Antibody mutations against a helical face of FlgN

The helical face of the flagella synthesis protein FlgN posed a mixed chemical problem. Leucines and valines lay among lysine, glutamate and glutamine side chains, so an antibody Fv had to cover greasy surface without stranding the polar groups beside it.

Target sequence: MQETEFQVQLKKFSRILKREKQFLIKDQAEELLALVAQKEQFVPLLQNYEGEISADTRQLLRQIKVQQVENTLLTQQAIGYQKMLMAAVKANLKNPAGTYSKNAEVFDTQRTAMIDREV

Starting Fv: VH: EVQLVESGGGLVQPGRSLRLSCTASGFSVSKYNMSWVRQAPGKGLEWVAEIVSIGKIVHTEYAESVKGRFTISRDDSKSIVYLQMNSLRTEDTALYYCTRIGFPINDEPSESSVGMDVWGKGTTVTVSS VL: DIQMTQSPSSVSASVGDRVTITCRASQSVSVLLNWYQQKPGKAPKLLIYAADILQSGVPSRFSGSGSGTDFTLTISSLQPEDFASYFCQQLKSYPATFGGGTKVEME

Predicted complex (target, then binder):
């Protein structure tokens, strides 16, 4: 993969992470689940790229790292909220926190893999 | 100018209560994670409690040593974060700092740090017989 | 809870020395690790977040590295204003635990 193609993929991933932040803040669980498959497509690209890393590419990777860290913290806050809801809503069945917990575990695994890639 | 000012510390007997206040200026407390961190005399830093908003819901977390005794809360209209400390023990003796975690939790983009980027000067709590 | 172990607990150094402080987590915190500086009688100050990103206004002689469980703060050429205590903090999970601190003092 050429560096310019890699930069295009990084910009796509950055946009997905910004959307993920919005969905986390607005408690939009269905939209978060839809992002899982999109984010998974970028794991091999980030792990396997061995080409040149220009200053522009390094800046993109740093922006992605910061956004992943922010989204990880927001996910942890969302998990804490879902645990509180599960305790409060036992007698009145709603869509339980299971969707959030599953979604957060998947996002955390993906964030860990992406964050650990250092440039 | 972003600033945090703590107040409400003092000397109290074990088993009593105190309420600490943290007055924020230059930013909205409802848009940031806010924390209390304490430091016993001659000791290191201990994270105590944190309050965040997720949409309209306020979420709180506590260190195990204070869970059930301390309550973090905030008043957005006054820009104040509180720490209600009940059933105080001698081991709660410390300088208590109010801190801000430096990214906003709303949808505003920012050049944010993911860390405690603003600290107050602290307020001293002494729990002694 | 994730325990954070800092070493050394103190170091004696001279102006111009290279100082290295380590922080070890009891389980992986990925890159969710911050470094703080605290001078006597002052509040802590954020130096580095996300393991290796310098906070705005922090001199370039400070650097961070590591991921997972092992992290390092390096001061490449110690200056008089760098004599202070240094703390790591993990943000991977609540409680957001600090390390025990490292005091850097004049030899």

All structures and outcomes here came from computational prediction, and none from an assay. Numbering runs sequentially along each chain, and residues not marked heavy or light belong to the target.

At the start, heavy F103 in CDR-H3 lay against target E70, L73 and L74, light L32 covered V69 and T72, and light D52 formed a salt bridge with K65. Each candidate was made from the best design so far, the baseline.

Carrying D to P at heavy position 107 and Y to L at light position 49, the first candidate was predicted to bind worse than the baseline. The original residues, in CDR-H3 and the framework, had only grazed the target, the aspartate at Q22 and I25 and the tyrosine at V66. No reliable pose emerged, leaving the cause unclear.

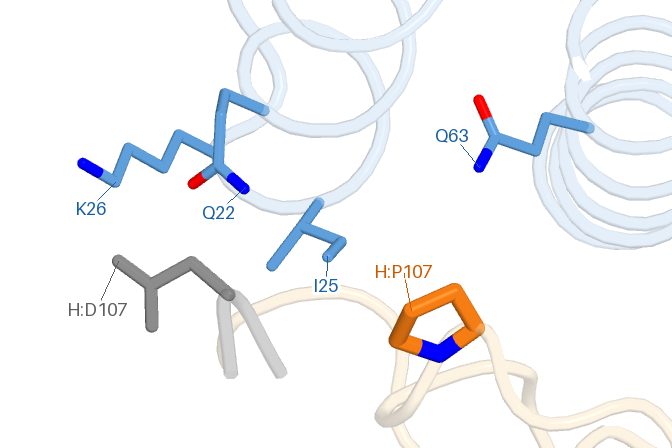
Heavy D to P at 107, overlaid on the baseline pose, with the old side chain gray, the new one orange and target residues including Q22 and I25 blue. Each close-up shows one of several predicted models, with close polar atoms joined by dashes; only those that persist from model to model count as bonds in the text.

For the candidate with I to F at heavy position 54 and F to W at heavy position 103, predicted binding was weaker. The CDR-H2 isoleucine had rested on Q77, and the phenylalanine on E70, L73 and L74. Larger rings may have crowded these sites, but the complex could not be modelled confidently, and neither mutation was tried alone.

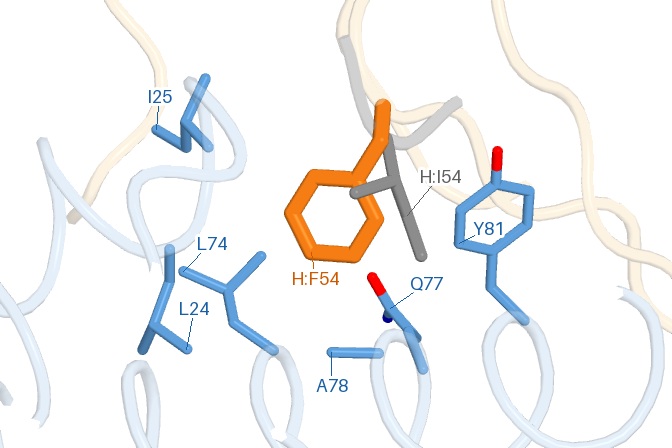
Heavy I to F at 54, overlaid on the baseline pose near target I25, L74 and Q77.

Against the baseline, A to R at light position 96 gave far stronger predicted binding and was carried forward. The alanine in CDR-L3 had made no steady contact. Arginine hydrogen-bonded to Q76, and the backbone of light L91 gained a bond to the same glutamine. The long side chain probably spanned a gap that a methyl group could not.

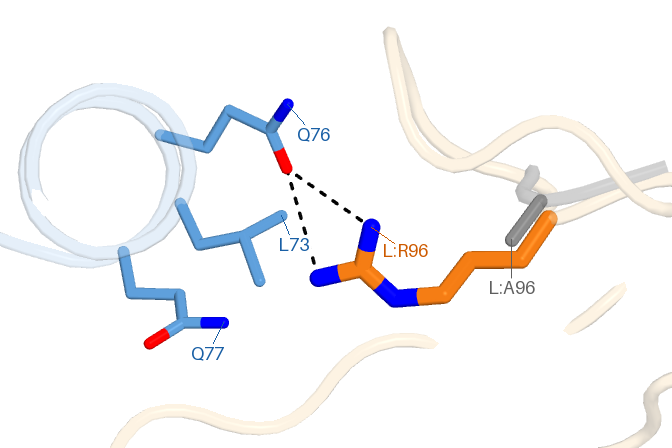
Light A to R at 96, with target L73, Q76 and Q77.

With L to V at light position 91 and S to R at light position 93, computed binding deteriorated. Valine lost the backbone hydrogen bond to Q76 and only brushed that residue and L73, while arginine stayed as peripheral as serine had been. Heavy D107 gained contact with Q22. The branched valine may have disturbed CDR-L3, though its effect was not isolated.

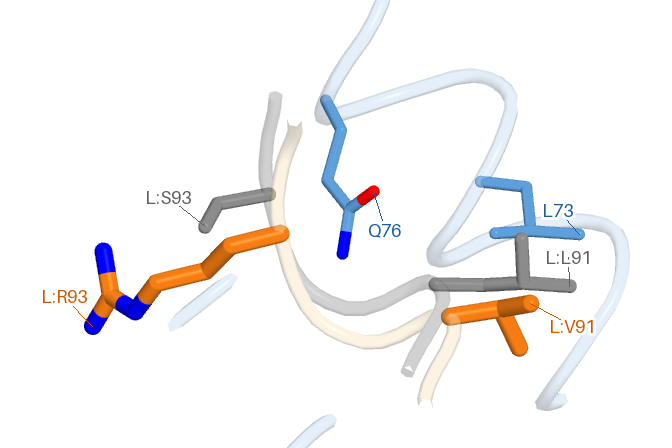
Light L to V at 91 and S to R at 93, with target L73 and Q76.

Carrying V to H at heavy position 114, the Fv was predicted to bind worse. This CDR-H3 valine had sat on V69 and L73. Histidine kept those contacts, reached V66 and E70, and bonded to the V66 backbone, but heavy S112 lost its hydrogen bond to E70. A bulkier, polar ring apparently suited this largely aliphatic patch less well.

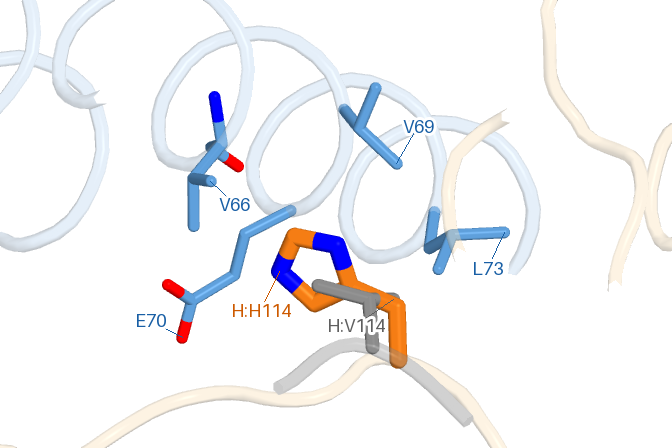
Heavy V to H at 114, with target V66, V69, E70 and L73.

For the candidate with N to D at heavy position 106 and K to Q at light position 92, the modelled interface bound better, and both mutations were kept. Aspartate, like asparagine, only skimmed K21 and I25, though its charge may have complemented the lysine. Glutamine lay loosely near Q76 and R111, perhaps easing repulsion from that arginine. Backbone hydrogen bonds formed from heavy G55 to I25 and heavy P104 to K21, while those from light positions 91 and 92 to Q76 disappeared. Neither mutation could be credited alone.

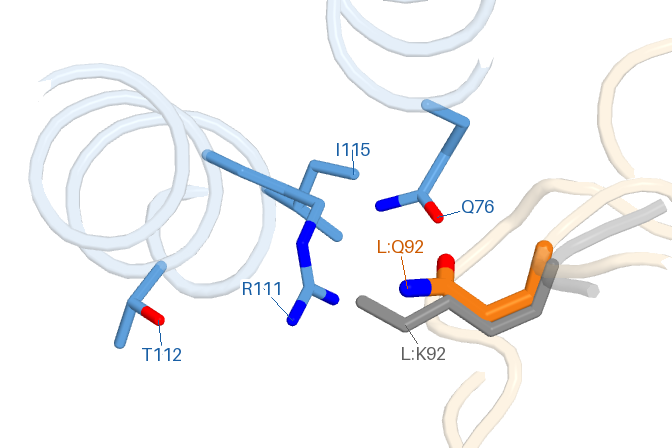
Light K to Q at 92, with target Q76, R111, T112 and I115.

Relative to the baseline, H to M at heavy position 59 with L to Y at light position 32 was predicted to bind far more weakly. The CDR-H2 histidine had leaned on Y81, and the CDR-L1 leucine on V69 and T72. Either contact could have suffered, but there was no trustworthy pose to inspect.

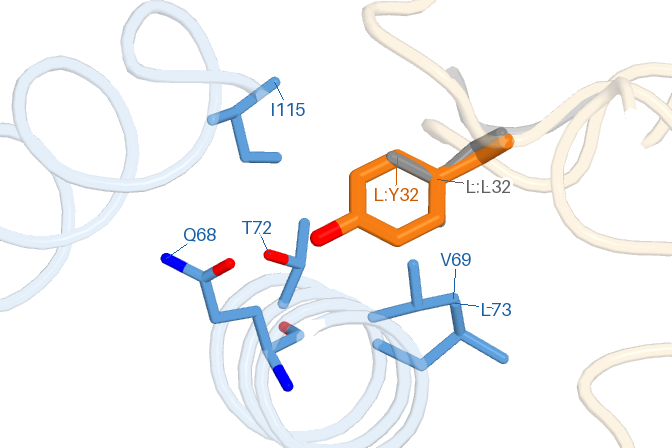
Light L to Y at 32, overlaid on the baseline pose near target V69, T72 and L73.

With S to A at light position 93, predicted binding held steady, and the baseline kept its serine. Both residues scarcely reached Q76, suggesting that the hydroxyl contributed little at this edge of CDR-L3.

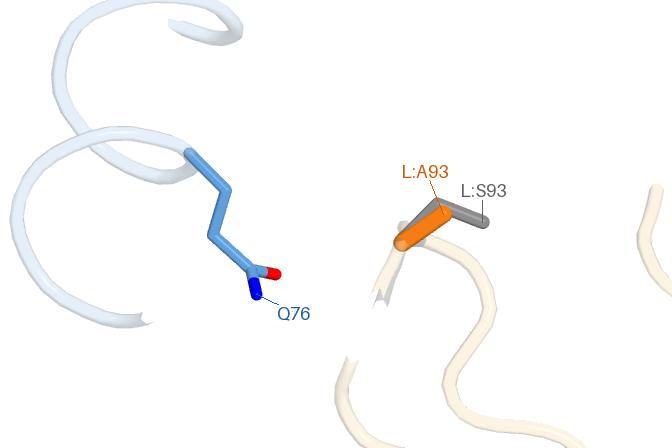
Light S to A at 93 beside target Q76, with the baseline overlaid on the new pose.

Carrying D to Y at light position 52, the Fv was expected to bind far worse. Tyrosine lay against K65 and E118 and bonded to the I115 backbone, but the CDR-L2 salt bridge to K65 was gone. That lysine also lost its contact with light V31 and its hydrogen bond to the light A50 backbone. New aromatic contacts seemed a poor exchange for a charge partner.

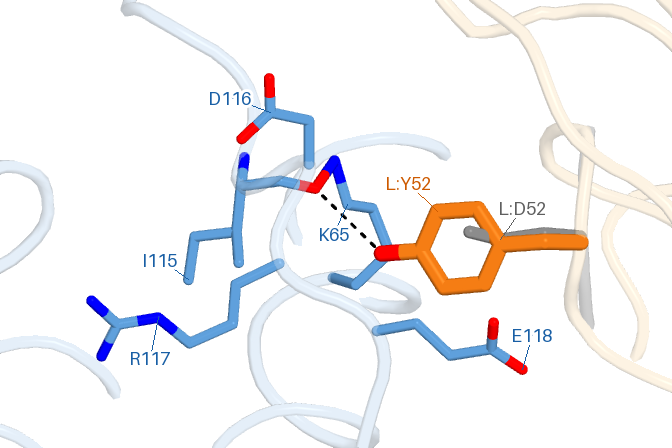
Light D to Y at 52, with target K65, I115 and E118.

For the candidate with only H to M at heavy position 59, computed binding was far worse. Replacing the ring that had met Y81 with a flexible thioether again left no dependable pose. This mutation could therefore account for the earlier paired loss, leaving the effect of light Y32 unknown.

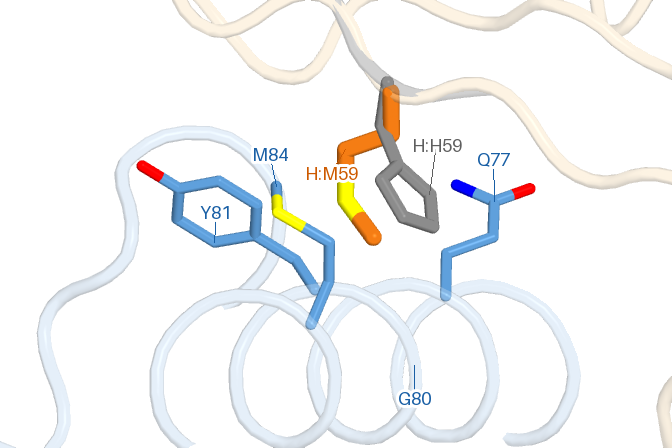
Heavy H to M at 59, overlaid on the baseline pose near target Q77, Y81 and M84.

Compared with the baseline, N to F at heavy position 33 gave stronger predicted binding and was retained. In CDR-H1, a hydrogen bond to Q77 gave way to a ring resting on L73 and L74. The pose shifted: heavy I54 reached L74, heavy H59 moved from Y81 to Q77, heavy I57 left Y81, and light L91 regained its backbone bond to Q76. Burying the leucines plausibly outweighed the lost hydrogen bond.

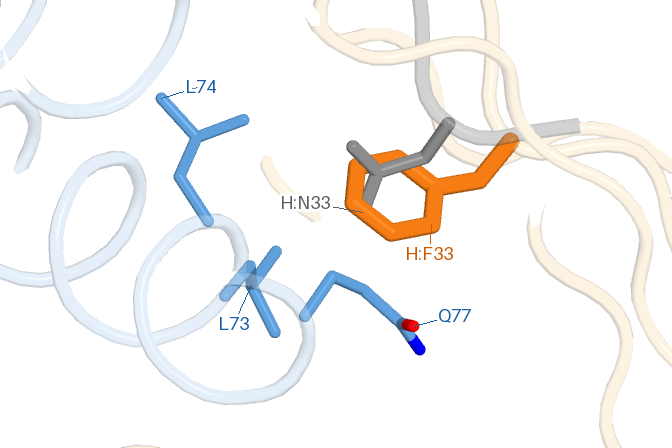
Heavy N to F at 33, with target L73, L74 and Q77.

With I to R at heavy position 54, modelled binding stayed about level, so isoleucine remained. It had touched I25, L74 and Q77. Arginine still lay along I25 and L74, adding a salt bridge to D27 and hydrogen bonds to Q77 and the backbones of L24 and L74. The cost of desolvating and ordering it may have cancelled those gains.

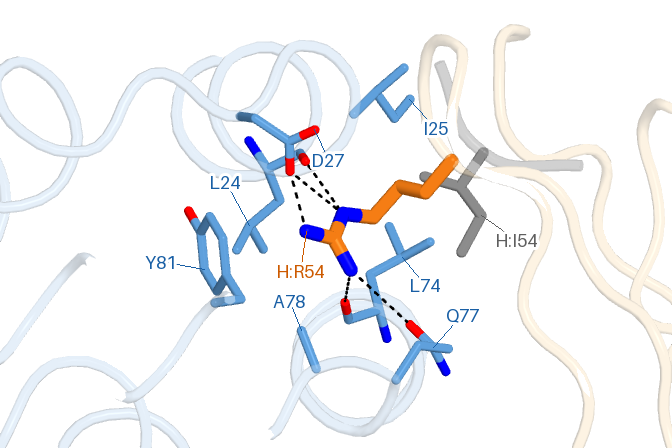
Heavy I to R at 54, with target L24, I25, D27, L74 and Q77.

Carrying R to H at light position 96, the Fv was predicted to bind worse. Histidine still hydrogen-bonded to Q76, so that bond alone did not explain the advantage of arginine. Reach or charge may have mattered, and packing rearranged elsewhere, with heavy F33 losing L74 and heavy V114 trading E70 for L73.

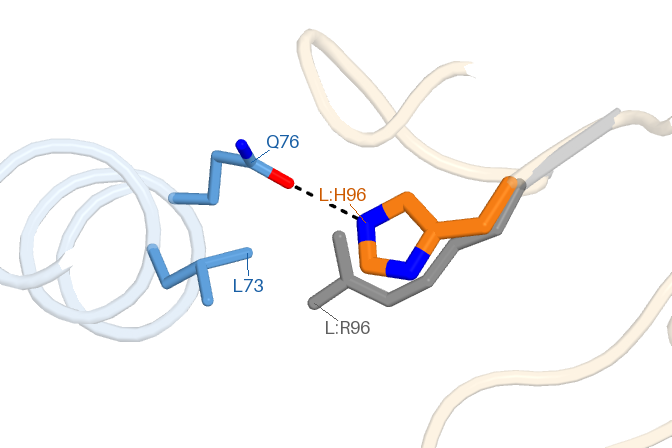
Light R to H at 96 near target L73 and Q76, with the baseline overlaid on the new pose.

For the candidate with H to Q at heavy position 59, predicted binding was essentially unchanged, and histidine stayed. Glutamine preserved the contact with Q77 and added I79, while heavy E61 gained a hydrogen bond to Q77. This position may prefer a polar side chain, although methionine had been tried before the pose shifted.

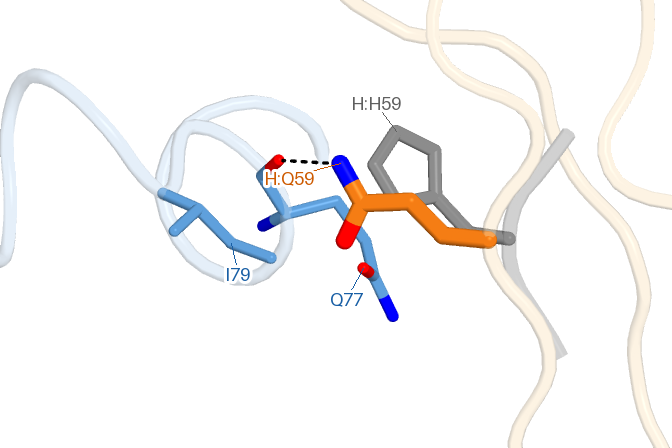
Heavy H to Q at 59, with target Q77 and I79.

The best design combined heavy F33 and D106 with light Q92 and R96. It had a confidently modelled interface and was predicted to bind far better than the start.

Final Fv: VH: EVQLVESGGGLVQPGRSLRLSCTASGFSVSKYFMSWVRQAPGKGLEWVAEIVSIGKIVHTEYAESVKGRFTISRDDSKSIVYLQMNSLRTEDTALYYCTRIGFPIDDEPSESSVGMDVWGKGTTVTVSS VL: DIQMTQSPSSVSASVGDRVTITCRASQSVSVLLNWYQQKPGKAPKLLIYAADILQSGVPSRFSGSGSGTDFTLTISSLQPEDFASYFCQQLQSYPRTFGGGTKVEME

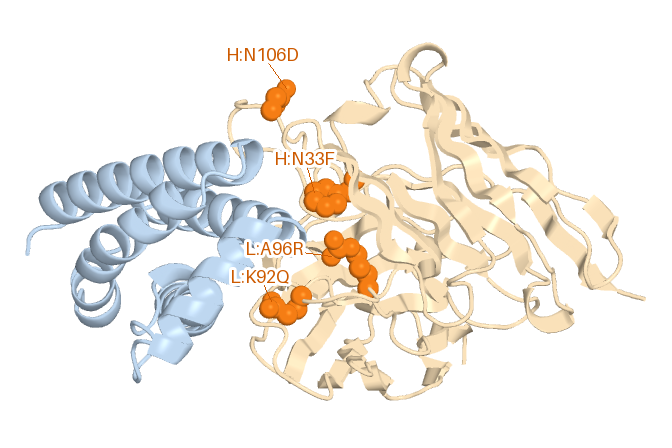
The final complex, with the target pale blue, the Fv pale orange and side chains that differ from the start as orange spheres.

Overall, the predictions favored hydrophobic cover for target I25, V69, L73 and L74, supplied by phenylalanines at heavy 33 and 103 and aliphatic residues at heavy 105 and 114 and light 32 and 91. Around that core they favored matched polar partners: aspartate at light 52 for K65, arginine at light 96 for Q76, serine at heavy 112 for E70, and histidine or glutamine at heavy 59 beside Q77. Heavy D106 and light Q92 were supported only as a pair, while heavy 54 tolerated arginine and light 93 alanine. The predictions argued against trading the K65 salt bridge for an aromatic ring, placing histidine at light 96 or heavy 114, or putting methionine at heavy 59. Extra contacts alone were no assurance of better predicted binding.